Researcher: The target is bacterial small ribosomal subunit protein uS8: MSMSDPVADLLTRIRNANMRNKDSLELLSSRMKLNIVKVLKDEGFITNWELDEKGKFPQLRIWLKYVDDLPVIREIKRISKPGLRLYTKGKDCKPVLNGQGISILSTSKGIMSDRQCRNDNIGGEVLCTVC

The starting nanobody is: AVQLQASGGGFVQPGGSLRLSCAASGFTFSLYSMGWFRQAPGKEREFVSYIRARGGTTYYADSVKGRFTISRDNSKNTVYLQMNSLRAEDTATYYCAKLREDGDMTSPSAVEYWGQGTQVTVSS

Modeller: Every structure here, and every rise, fall or lack of effect, is computed rather than measured.

Researcher: Numbering sequentially along each chain, what does Arg100Tyr in the binder's CDR3 do?

Modeller: Computed binding goes up, making this variant the baseline. The arginine has no stable partner, whereas tyrosine rests against target Arg61. A neutral ring probably suits that positive neighbour better than another positive charge does.

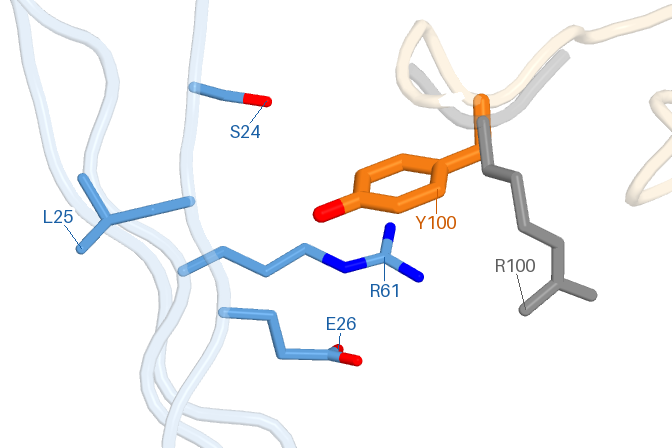
Arg100Tyr near target Glu26 and Arg61, with the old side chain gray, the new one orange and target residues blue. In every panel, a dashed line is a polar contact in that particular model; only those that persist from model to model count as bonds in the text.

Researcher: What about Tyr32Phe in CDR1?

Modeller: It scores far below the baseline, with no reliable placement on the target. Tyrosine hydrogen-bonds to target Glu50 and Arg61 and lies against Trp63. Phenylalanine keeps the ring but lacks the hydroxyl, suggesting that those bonds matter greatly.

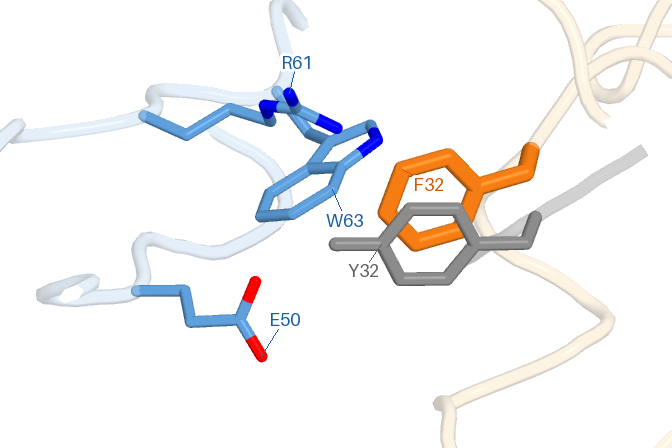
Tyr32Phe with target Glu50, Arg61 and Trp63.

Researcher: And Gly103Asp in CDR3?

Modeller: Computed binding goes down, so glycine stays. Unlike glycine, aspartate forms salt bridges with target Arg20 and Lys22, while binder Tyr32 shifts its packing from target Glu50 to Arg61. These contacts don't readily explain the drop.

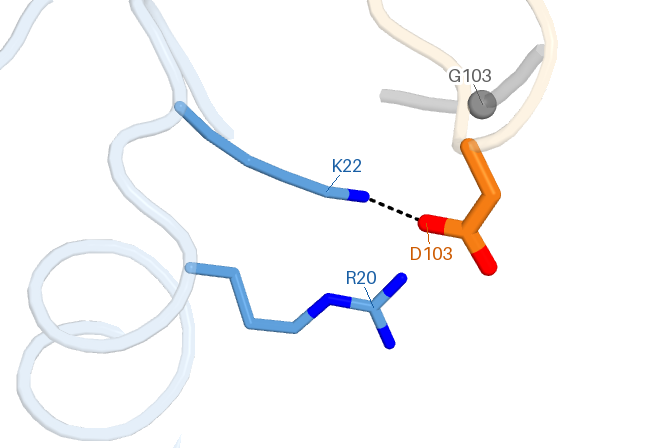
Gly103Asp beside target Arg20 and Lys22, with the old binder overlaid on the new pose.

Researcher: How does Leu31Arg + Tyr32His + Glu112Asp fare?

Modeller: It scores far below the baseline, and its position is uncertain. The changes affect CDR1's packing against target Asn48 and Trp63, its hydrogen bonds to Glu50 and Arg61, and CDR3's salt bridge to Arg61. Any of them could be responsible.

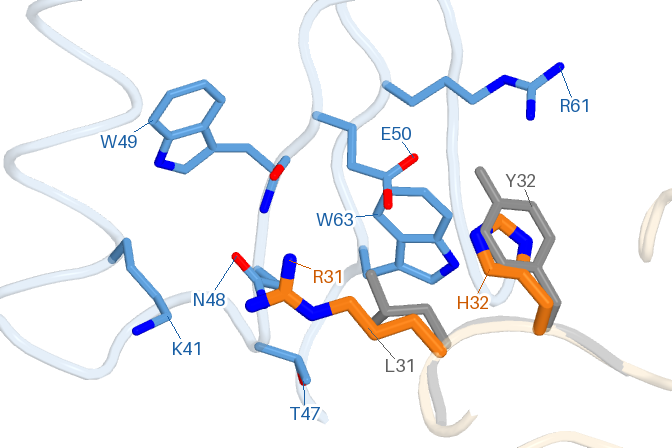
Leu31Arg and Tyr32His overlaid on the earlier pose, near target Asn48, Glu50, Arg61 and Trp63.

Researcher: What happens with Ser33Asn in CDR1?

Modeller: It scores above the baseline and replaces it. Serine makes no lasting contact, and asparagine only grazes target Asp23. The benefit may be indirect: binder Arg54 gains a hydrogen bond to target Asn21, and binder Tyr100 gains one to the backbone of target Leu25.

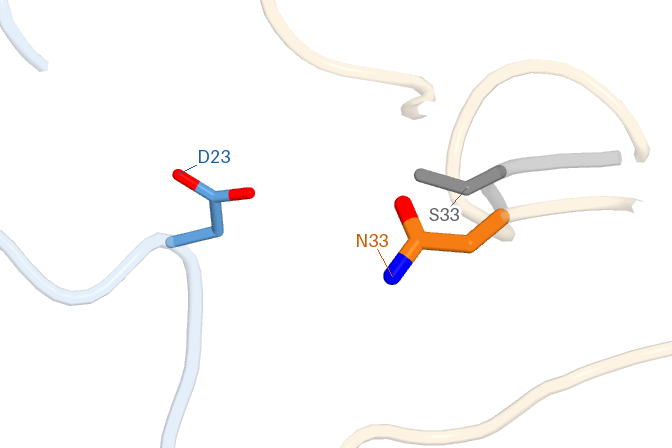
Ser33Asn beside target Asp23.

Researcher: And Thr28Ser + Arg52Gly + Tyr100Phe, one change in each CDR?

Modeller: Computed binding goes down sharply, and no dependable complex emerges. Glycine cannot reproduce arginine's salt bridge to target Asp23. The hydrogen bonds from threonine to target Glu50 and from tyrosine to target Leu25 are also at stake, so the cause is unresolved.

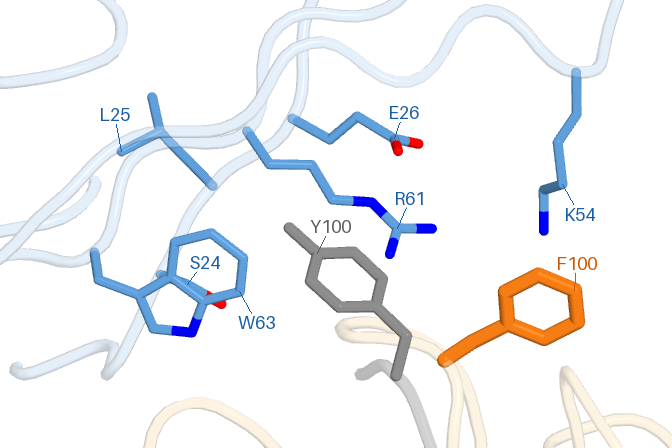
Tyr100Phe overlaid on the earlier pose, near target Leu25, Glu26 and Arg61.

Researcher: What does Gly103Asp do now that the binder has Asn33?

Modeller: It scores about level with the baseline and isn't kept. Here neither residue holds a contact with the target, so the same change can behave differently in another background.

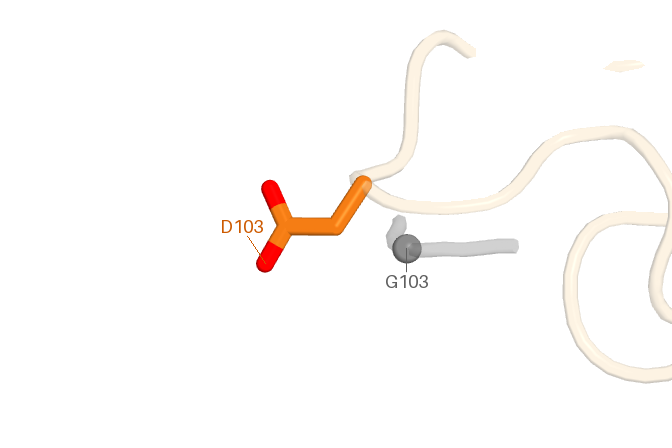
Gly103Asp, with no target residue close enough to draw.

Researcher: What about Leu31Met + Arg52Tyr + Tyr100Ile?

Modeller: This variant scores far below the baseline and cannot be placed reliably. It alters the leucine against target Trp63, removes the charge facing target Asp23, and loses the ring lying on target Glu26 and Arg61. Their separate costs are unknown.

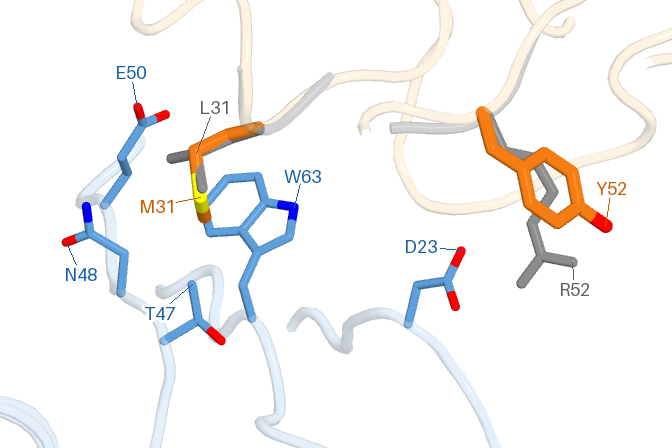
Leu31Met and Arg52Tyr overlaid on the earlier pose, near target Asp23, Asn48 and Trp63.

Researcher: And Thr28Asn + Glu101Asp + Gly103Asp?

Modeller: Computed binding goes up, and all three changes enter the baseline. Before the changes, binder positions 101 and 103 make little or no contact. Now both form salt bridges with target Lys22, as does binder Asp102, and the new Asp103 also pairs with target Arg20.

This acidic cluster plausibly outweighs losing binder Thr28's hydrogen bond to target Glu50 and binder Arg54's links to target Asn21 and Asp69, though no single change can take the credit.

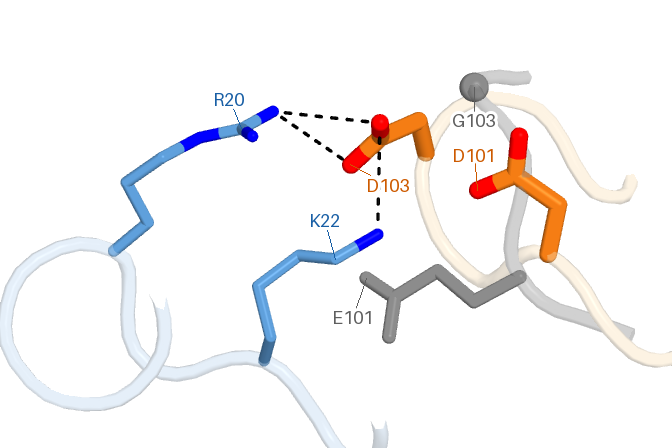
Gly103Asp and Glu101Asp near target Arg20 and Lys22, with the old binder overlaid on the new pose.

Researcher: How does Leu31Asp + Asn33Arg + Tyr100Val compare?

Modeller: It scores far below the baseline and docks differently. Arginine turns asparagine's hydrogen bond with target Asp23 into a salt bridge, but aspartate retains only leucine's packing on target Trp63. Valine loses all of tyrosine's contacts across the target's strands.

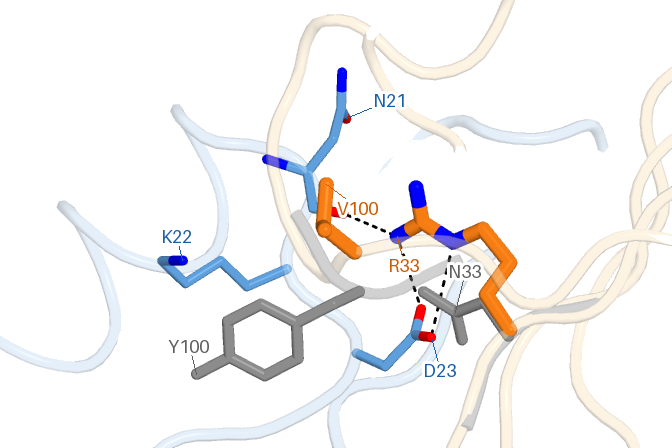
Tyr100Val and Asn33Arg near target Asn21 and Asp23, with the old binder overlaid on the new pose.

Researcher: What does Phe29Val + Leu31Phe + Asp103Leu do?

Modeller: Computed binding goes down a long way, leaving no trustworthy pose. Leucine at binder position 103 cannot form aspartate's salt bridges to target Arg20 and Lys22, and a ring at 31 may fit poorly against target Asn48 and Trp63. Binder Phe29 has no regular target contact, but might support CDR1's shape.

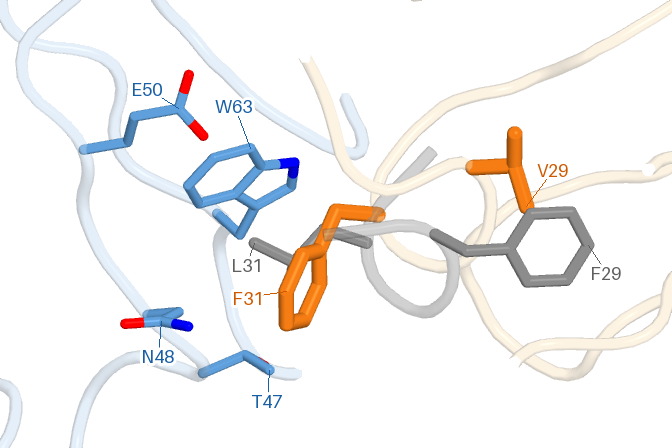
Leu31Phe and Phe29Val with target Asn48, Glu50 and Trp63.

Researcher: And Leu31Asp + Asn33Arg + Tyr100Arg?

Modeller: This scores far below the baseline, with an altered pose. Binder Arg33 pairs with target Asp23, but binder Arg100, like valine earlier, finds no stable partner. The added salt bridge again seems unable to make up for the packing and hydrogen bonds lost at binder positions 31 and 100.

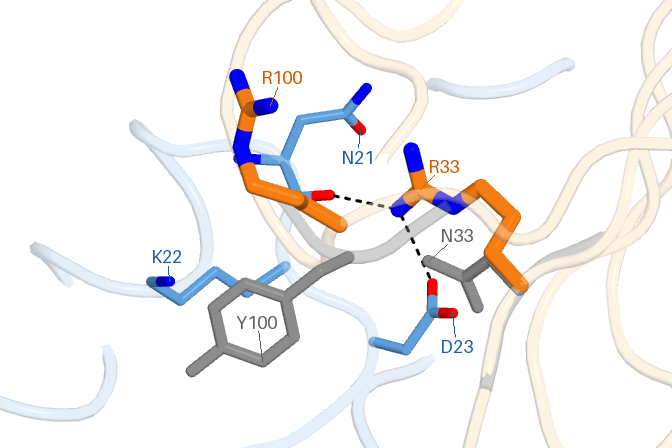
Tyr100Arg and Asn33Arg near target Asn21 and Asp23, with the old binder overlaid on the new pose.

Researcher: What about Gly55Arg in CDR2?

Modeller: Computed binding is essentially unchanged, and the baseline keeps glycine. Arginine forms a salt bridge with target Asp69 where glycine has no partner. The cost of restraining a long side chain and stripping water from the charges may cancel the attraction.

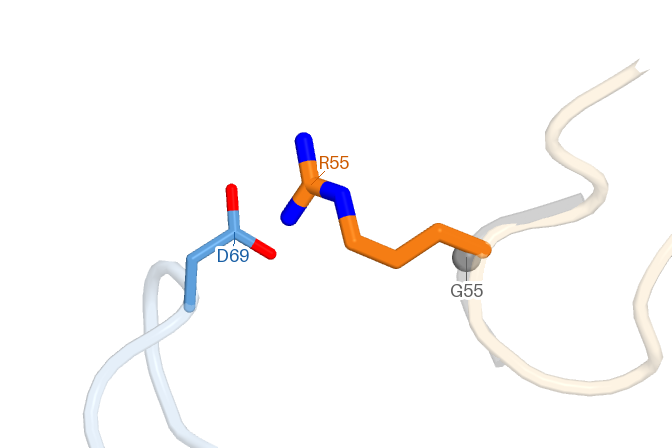
Gly55Arg beside target Asp69.

Researcher: How does Leu31Val fare on its own?

Modeller: It scores far below the baseline, and its placement is doubtful. Leucine lies against target Asn48 and Trp63, and its backbone hydrogen-bonds to Trp63. Valine is also hydrophobic, but is shorter and branches nearer the backbone, so this site probably depends on leucine's particular shape.

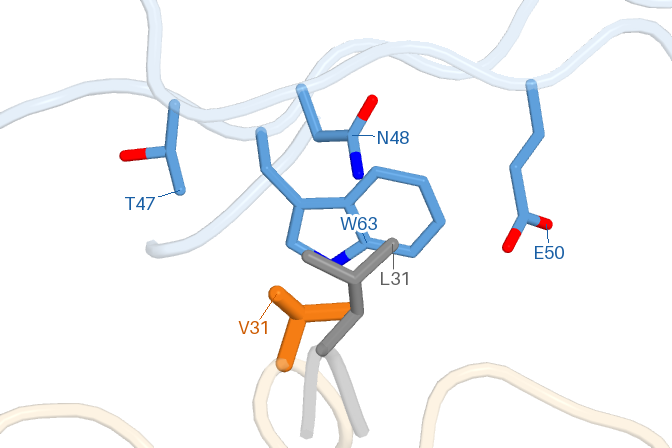
Leu31Val near target Asn48, Glu50 and Trp63.

Researcher: And Arg54Trp in CDR2?

Modeller: Computed binding goes down steeply, without a reliable complex. Arginine forms a salt bridge with target Asp23 while resting on target Tyr66. Tryptophan offers a packing surface but no positive charge, which likely suits this acidic spot poorly.

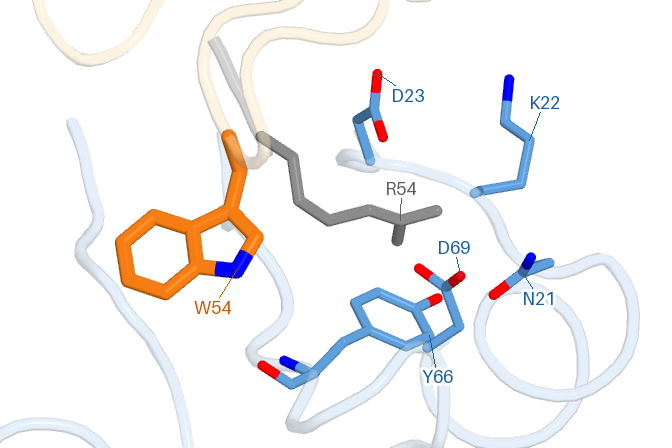
Arg54Trp overlaid on the earlier pose, near target Asp23, Tyr66 and Asp69.

Researcher: What happens with Ala53Val, in the same loop?

Modeller: The variant scores above the baseline and takes its place. Neither residue keeps in contact with the target, but neighbouring binder Arg54 regains its hydrogen bond to target Asn21 and its salt bridge to target Asp69. Valine may help hold the loop so that the arginine can reach them.

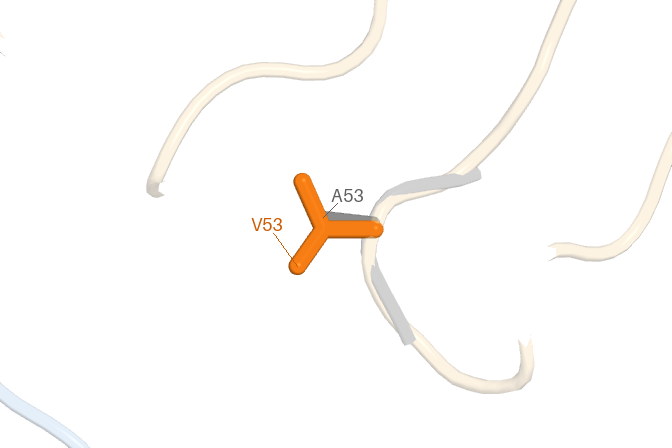
Ala53Val, with no target residue close enough to draw.

Researcher: And Asp102Val in CDR3?

Modeller: Computed binding goes down sharply, so aspartate stays. It forms a salt bridge with target Lys22 and a hydrogen bond to the backbone of target Asp23, whereas valine merely brushes Lys22. Binder Asn33, Arg54 and Tyr100 also lose contacts. The aspartate's bonds apparently outweigh its closeness to the negative side chain of target Asp23.

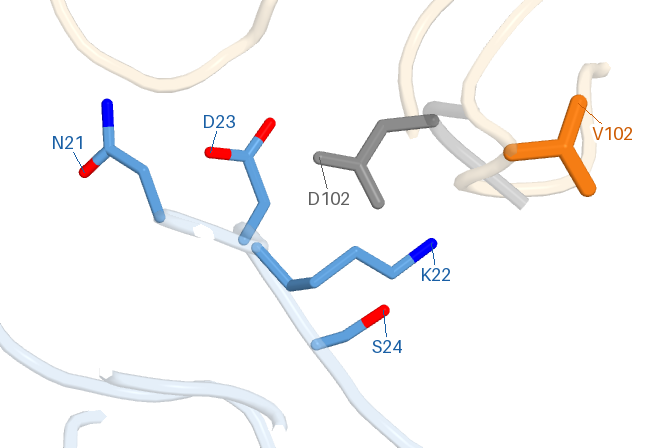
Asp102Val near target Lys22 and Asp23.

Researcher: Which design is best overall?

Modeller: The one carrying Thr28Asn + Ser33Asn + Ala53Val + Arg100Tyr + Glu101Asp + Gly103Asp. It scores far above the starting nanobody, and its interface is predicted with confidence.

Its sequence is: AVQLQASGGGFVQPGGSLRLSCAASGFNFSLYNMGWFRQAPGKEREFVSYIRVRGGTTYYADSVKGRFTISRDNSKNTVYLQMNSLRAEDTATYYCAKLYDDDDMTSPSAVEYWGQGTQVTVSS

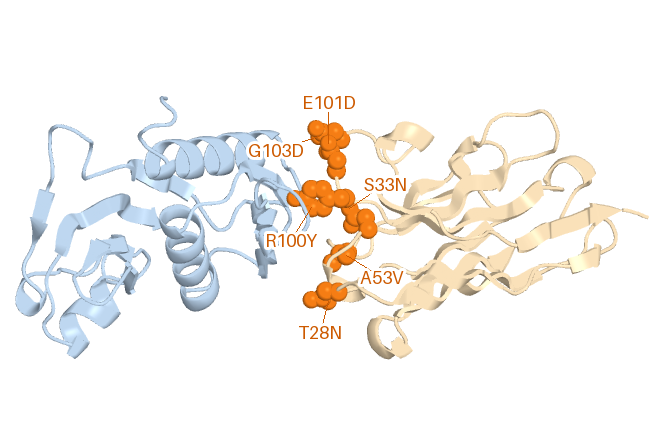
The whole final complex, with the target pale blue, the binder pale orange and side chains that differ from the start as orange spheres.

Researcher: So what does this target want from a binder?

Modeller: Against the target's strands, the predictions favor leucine at binder position 31, fitted to target Trp63, and tyrosine at 32, with its hydroxyl available to target Glu50 and Arg61. They also favor tyrosine at binder position 100, lying across the strands and hydrogen-bonding to the backbone of target Leu25.

Against the target's loops, they favor matched charges: binder Arg54 facing target Asp23 and Asp69, and aspartates at binder positions 101 to 103 facing the positive patch of target Lys22 and helical Arg20. Binder Asn33 and Val53 seem to help by positioning other residues. Binder Arg52 and Glu112 supply salt bridges too, though neither is changed alone.

The predictions argue against shortening binder Leu31, removing the hydroxyl of Tyr32, or trading the charge of Arg54 or Asp102 for a hydrophobic side chain. An extra salt bridge, by itself, is no guarantee that computed binding goes up.